Scientist: The target is the bacterial ribosomal silencing factor RsfS: MPQDVEKLVNLVEEAAEEKKANDITILDVGKVSVVADYFVIASGGSRTQVYAIADNIMEKMKEAGYDLLHREGYNEGVWVLLDYGDIVVHIFQPEERSFYNLERLWSHAPRAGNNSPDNNVDNEL

The starting binder is a nanobody: QVQLQESGGGLVQAGGSLRLSCTTSGFSLDYTIISWFRQAPGEEREFVGEILVSTGNTRYADSVKGRFTISRDNAKNTFYLQMNSLKTEDTAVYYCARRHIFRVSPYDPSNYDPWGQGTQVTVSS

Here is the predicted structure of the unmutated complex.
Amino acid sequence: MPQDVEKLVNLVEEAAEEKKANDITILDVGKVSVVADYFVIASGGSRTQVYAIADNIMEKMKEAGYDLLHREGYNEGVWVLLDYGDIVVHIFQPEERSFYNLERLWSHAPRAGNNSPDNNVDNEL
Amino acid sequence: QVQLQESGGGLVQAGGSLRLSCTTSGFSLDYTIISWFRQAPGEEREFVGEILVSTGNTRYADSVKGRFTISRDNAKNTFYLQMNSLKTEDTAVYYCARRHIFRVSPYDPSNYDPWGQGTQVTVSS
Repeated sequence: MPQDVEKLVNLVEEAAEEKKANDITILDVGKVSVVADYFVIASGGSRTQVYAIADNIMEKMKEAGYDLLHREGYNEGVWVLLDYGDIVVHIFQPEERSFYNLERLWSHAPRAGNNSPDNNVDNEL
Repeated sequence: QVQLQESGGGLVQAGGSLRLSCTTSGFSLDYTIISWFRQAPGEEREFVGEILVSTGNTRYADSVKGRFTISRDNAKNTFYLQMNSLKTEDTAVYYCARRHIFRVSPYDPSNYDPWGQGTQVTVSS
């Protein structure tokens, strides 16, 4: 494998934690999405904190040699999407996160990081 | 052939109600948001509200919150805009439009494809 995607996810998670991101959730979406293998979802309580989280992630990823392919919503600071190809990072203010509820939309995706994949019957096929 | 078609517009007195319909065909509703916009003469299209098709979650512009409600008839792939307590400033052409969930800005008309042709709502004093 040209990249260890789990190392990318860990780098993003650590960068978000440095800026006190809340509710960091990693979804393994590779079996249910053709867009990416993982989503990393985090919250910042304000526009300023969302900027701080997004900026630190972009800085750490650039230092590690990973190119940002696409960015959405940065100027508004309520939902910032950072597309790194195999992973997509989503940084929300809480109200925006509750509205989209990506975790529910991909409720059959295994969790990664400190979460164990569970034996969800909806993953039987 | 992707298609959205609005209907139900007309003339109504201030304080009255109308229900608009948006009938969808020719595209998947997966990862889809259906939004309502309106455009008064000489103005830009203004976001009114949206529904996240997968969950049924809705939200609204401040100017219409509490007066307008978006709903879906799952059996018909039809979306409704119920407009109550109408005001003369609600006079506009109303459009429905589709956005992919990962086009994260709801206010940018370039994030929407397709658009309906619009239906006129006129609120008289």

Where does it sit?

Colleague: Over a largely aromatic site. With each chain numbered sequentially, not by an antibody scheme, CDR1 meets target Tyr100 and Trp106, CDR2 lies against target Glu96, Phe99 and Tyr100, and CDR3 reaches the target strands carrying Phe39, Glu72, Trp79, Leu81 and His90. Every structure and binding outcome here comes from computation rather than experiment.

Scientist: I only have budget for designs that improve binding. Does R103A qualify? In CDR3, Arg103 forms a salt bridge with target Glu72.

Colleague: It doesn't; predicted binding goes down. Alanine makes no lasting contact, and binder Ile101 loses its packing against target Tyr100. Either loss could contribute. The start remains the running best.

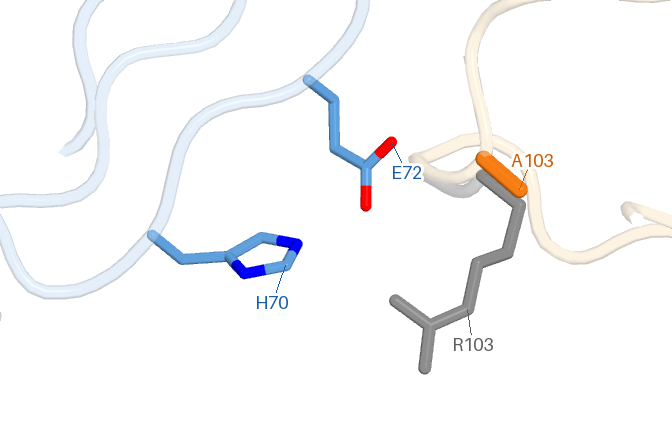
R103A beside target His70 and Glu72, with the old side chain gray, the new one orange and target residues blue. Here and below, any dashes link polar atoms that lie close in one sampled model; only those that persist from model to model count as bonds in the text.

Scientist: In CDR1, Tyr31 rests against target Trp106. Does Y31L reduce the binder's hold?

Colleague: No, the modelled hold becomes firmer, making this the running best. Leucine meets the same tryptophan. It may fit there more comfortably, but the contacts alone don't explain the gain.

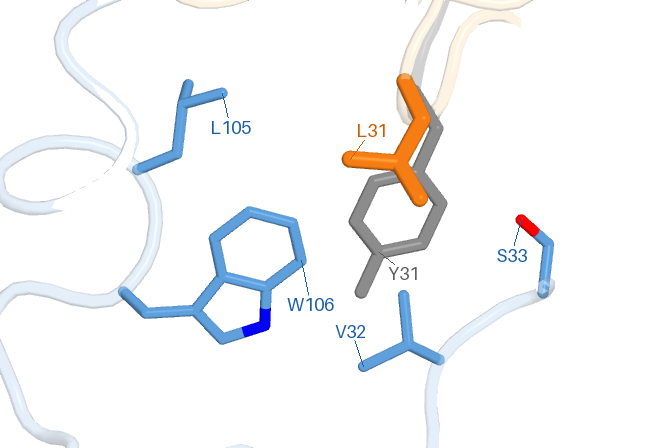
Y31L with target Val32, Ser33, Leu105 and Trp106.

Scientist: Ser105 in CDR3 hydrogen-bonds to target Glu76. Would S105N make binding worse or better?

Colleague: Better, by prediction, and the mutation carries forward. Asparagine keeps the hydrogen bond and also lies against that glutamate, so its longer side chain probably adds useful contact.

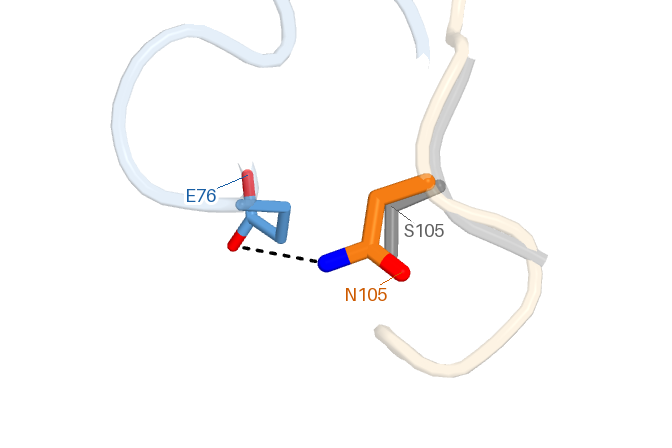
S105N with target Glu76.

Scientist: Val104 in CDR3 touches target Glu72, Trp79 and Leu81. Does V104H earn a place in my budget?

Colleague: No, computed binding falls. Histidine keeps those neighbours and adds hydrogen bonds, from its own backbone to target Glu72 and to the backbone of target Trp79. However, binder Arg59 loses its hydrogen bond to target Tyr100, and binder Phe102 loses contact with target Leu102 and Trp106. Accommodating the ring seems to disturb the wider interface.

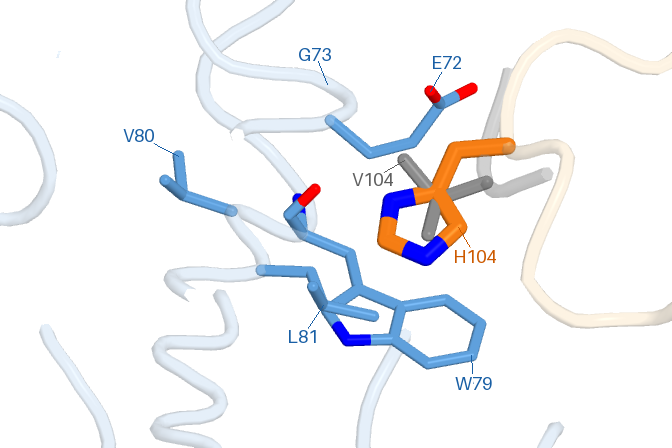
V104H with target Glu72, Gly73, Trp79, Val80 and Leu81.

Scientist: Back to binder Arg103 and its salt bridge with target Glu72. Does R103G loosen the hold?

Colleague: Yes, the predicted hold is reduced. Glycine has no stable contact with the target. The charge pair may be useful in this design, and glycine may also make the loop floppier.

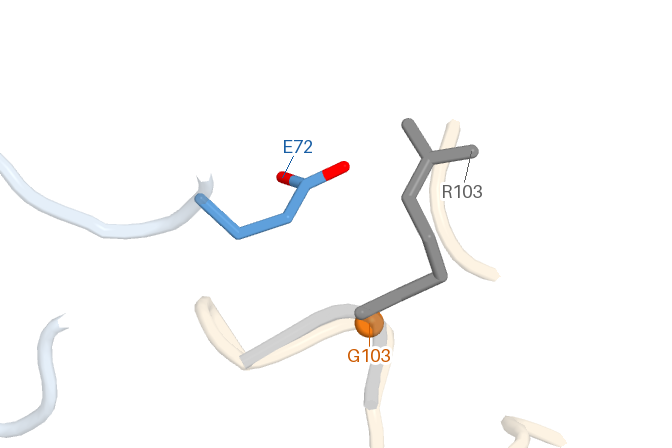
R103G with target Glu72.

Scientist: Phe102 in CDR3 nestles among target Phe39, Trp79, Leu81, His90, Leu102 and Trp106. Is F102S worse or better?

Colleague: Far worse in the prediction, with no reliable placement of the binder from which to read contacts. A small polar serine presumably cannot fill that hydrophobic pocket.

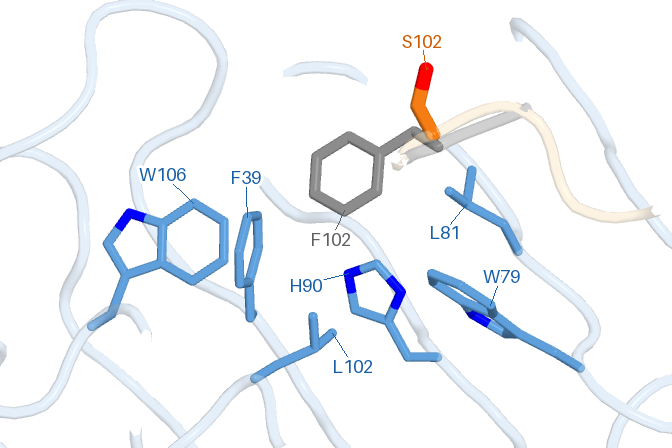
F102S laid onto the earlier design's pose, with target Phe39, Trp79, Leu81, His90, Leu102 and Trp106.

Scientist: Arg99 in CDR3 hydrogen-bonds to target Tyr100. Does R99T qualify as an improvement?

Colleague: It doesn't; expected binding drops sharply, and the binder's position becomes uncertain. Threonine is probably too short to reach the tyrosine. The arginine may also support the loop's shape, since one hydrogen bond hardly explains so large a loss.

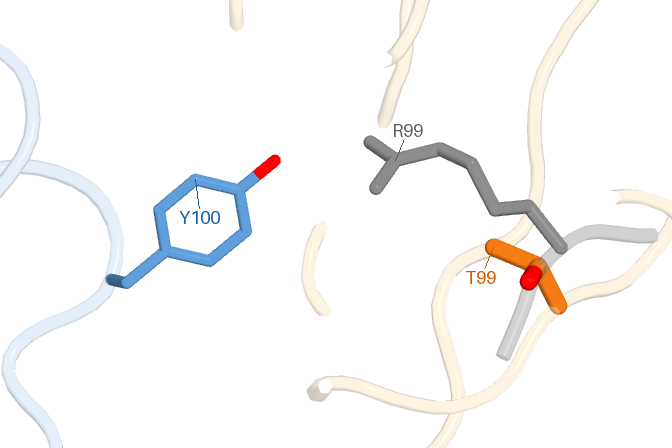
R99T with target Tyr100.

Scientist: Thr55 in CDR2 only grazes target Leu105. Does T55L weaken the grip?

Colleague: No, the computed grip tightens, and this becomes the running best. Leucine packs against target Arg104 and Leu105. The added nonpolar contact with that helix likely outweighs binder Phe102 losing touch with target Leu102.

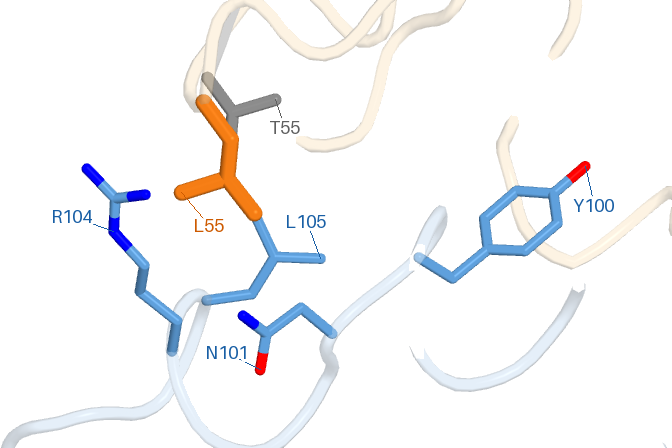
T55L with target Tyr100, Asn101, Arg104 and Leu105.

Scientist: With binder Leu55 now against target Arg104 and Leu105, would L55R be worse or better?

Colleague: Predicted binding is far worse, and no trustworthy bound arrangement emerges. Plausibly, arginine gives up the hydrophobic fit while bringing a positive charge close to target Arg104.

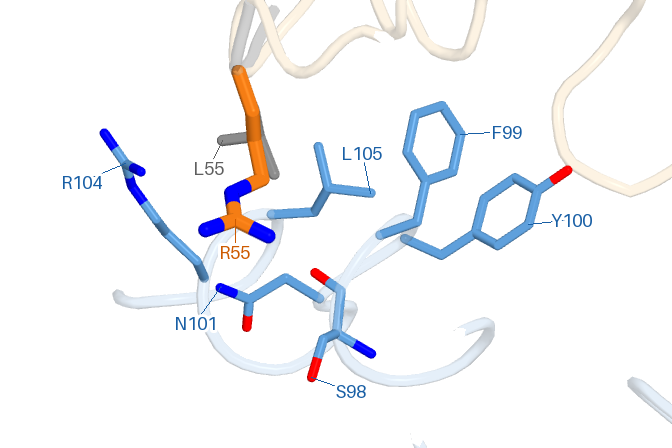
L55R laid onto the earlier design's pose, with target residues including Phe99, Tyr100, Arg104 and Leu105.

Scientist: Next door, binder Ser54 just brushes target Leu105. Is S54D worth budgeting for?

Colleague: No, modelled binding is about flat, so serine stays. Aspartate makes fuller contact with that leucine, and binder Val104 regains a contact with target Leu81 that the running best lacks. A charged group probably gains little from a nonpolar neighbour.

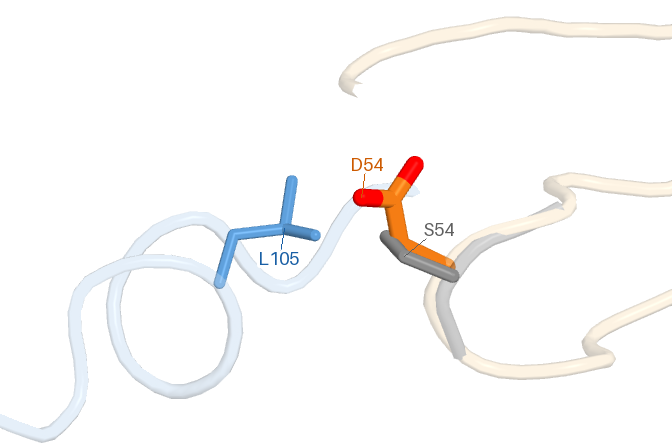
S54D with target Leu105.

Scientist: Binder Arg103 still pairs with target Glu72. Does R103A reduce the hold of the present running best?

Colleague: No, the predicted hold is essentially unaffected, though arginine is retained. Alanine again has no lasting contact, but here binder Val104 picks up target Leu81 and binder Ile101 keeps its packing. The cost of losing this salt bridge apparently depends on the rest of the design.

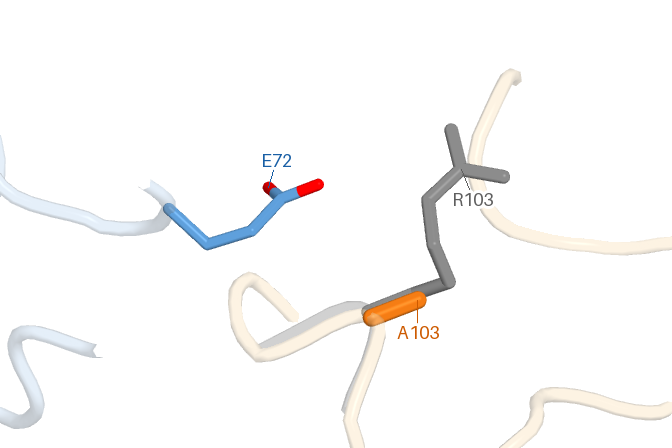
R103A with target Glu72.

Scientist: Arg59 in CDR2 forms a salt bridge with target Glu96, leans on target Phe99 and hydrogen-bonds to target Tyr100. Would R59V bind worse or better?

Colleague: Worse, as computed. Valine keeps only the phenylalanine contact. The missing polar interactions could matter, but so could valine's short, branched shape; this design doesn't separate the two.

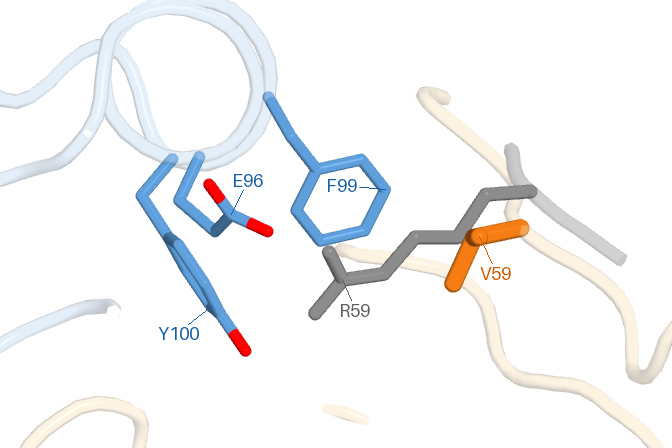
R59V with target Glu96, Phe99 and Tyr100.

Scientist: Binder Phe102 now contacts target Phe39, Trp79, Leu81, His90 and Trp106. Does F102I make the budget?

Colleague: It doesn't; predicted binding declines. Isoleucine only skims target Glu72, Trp79, Leu81 and His90. Elsewhere, binder Glu50 gains a hydrogen bond to target Tyr100, binder Ile101 meets target Leu105, and the backbone of binder Val104 hydrogen-bonds to target Glu72, without making up the difference. The pocket seems to need a broad ring as well as hydrophobicity.

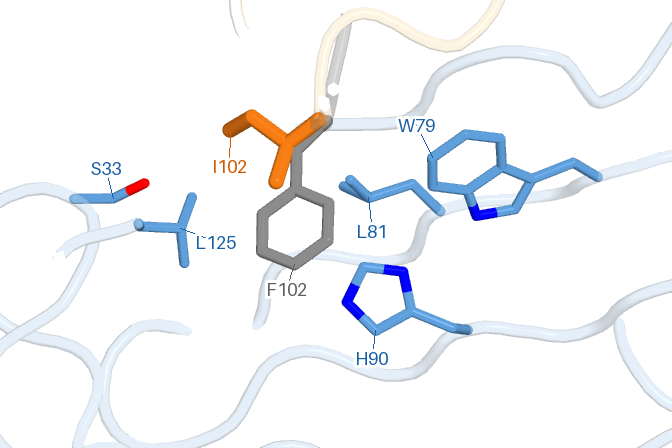
F102I, with the old binder laid onto the new pose, near target Ser33, Trp79, Leu81, His90 and Leu125.

Scientist: Does L55V lessen the hold, given that binder Leu55 sits against target Arg104 and Leu105?

Colleague: Yes, the modelled hold is reduced, although valine touches both residues and binder Val104 gains target Leu81. The contacts don't show why. Valine is short and branched like the original threonine, so leucine's reach may give a snugger fit.

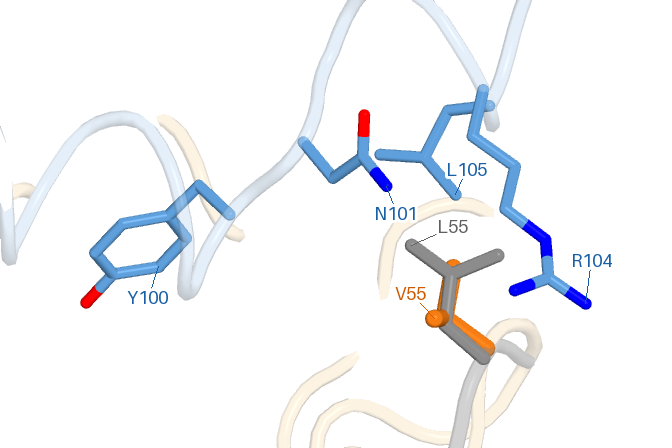
L55V with target Tyr100, Asn101, Arg104 and Leu105.

Scientist: And R59H, where the binder's arginine engages target Glu96, Phe99 and Tyr100: worse or better?

Colleague: Neither; predicted binding is about the same, and the running best stands. Like valine, histidine keeps only target Phe99. Binder Val104 again gains target Leu81, while binder Ile101 loses target Trp106. Lost polar contacts alone therefore can't explain R59V. Perhaps the larger, flat groups of arginine and histidine cover the phenylalanine better.

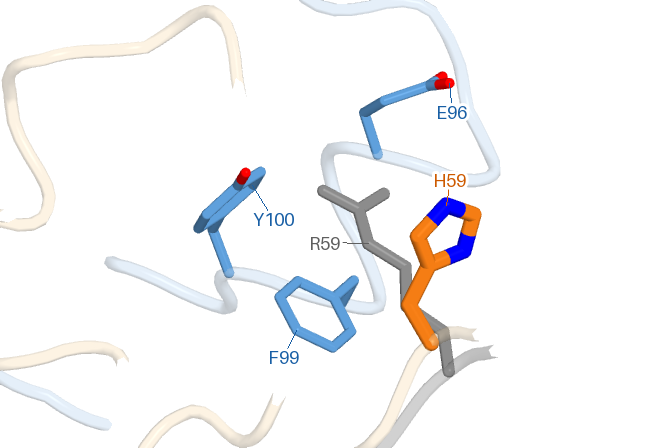
R59H with target Glu96, Phe99 and Tyr100.

Scientist: Which design is best overall?

Colleague: The one carrying Y31L, T55L and S105N. It is predicted to bind far better than the start, with a confidently modelled interface. Its sequence is: QVQLQESGGGLVQAGGSLRLSCTTSGFSLDLTIISWFRQAPGEEREFVGEILVSLGNTRYADSVKGRFTISRDNAKNTFYLQMNSLKTEDTAVYYCARRHIFRVNPYDPSNYDPWGQGTQVTVSS

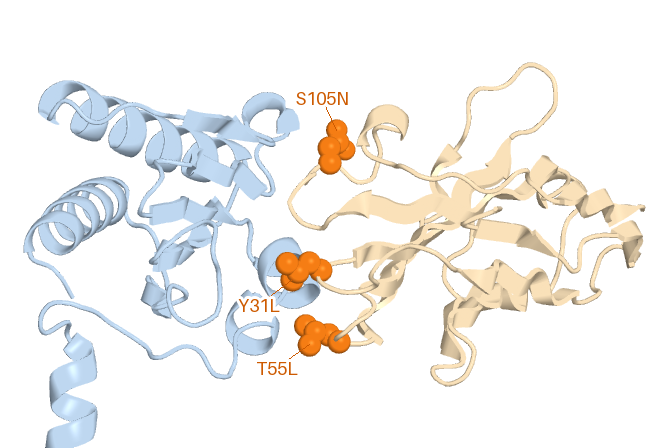
The whole final complex, with the target pale blue, the binder pale orange and the side chains that differ from the start as orange spheres.

Scientist: So what does this target want from a binder?

Colleague: The predictions favor two anchors in CDR3: an aromatic Phe102 in the pocket around target Trp79, Leu81 and His90, and Arg99 reaching target Tyr100. Around them, they favor binder Leu31 against target Trp106, binder Leu55 against target Arg104 and Leu105, and binder Asn105 hydrogen-bonding to target Glu76.

The salt bridges look more negotiable. Binder position 59 accepts arginine or histidine, though valine costs predicted binding, and binder Arg103 is the safer choice because alanine is tolerated only in the improved design. On the binder, the predictions argue against serine or isoleucine at 102, threonine at 99, arginine or a short branched residue at 55, and histidine at 104, whose extra hydrogen bonds come with losses elsewhere.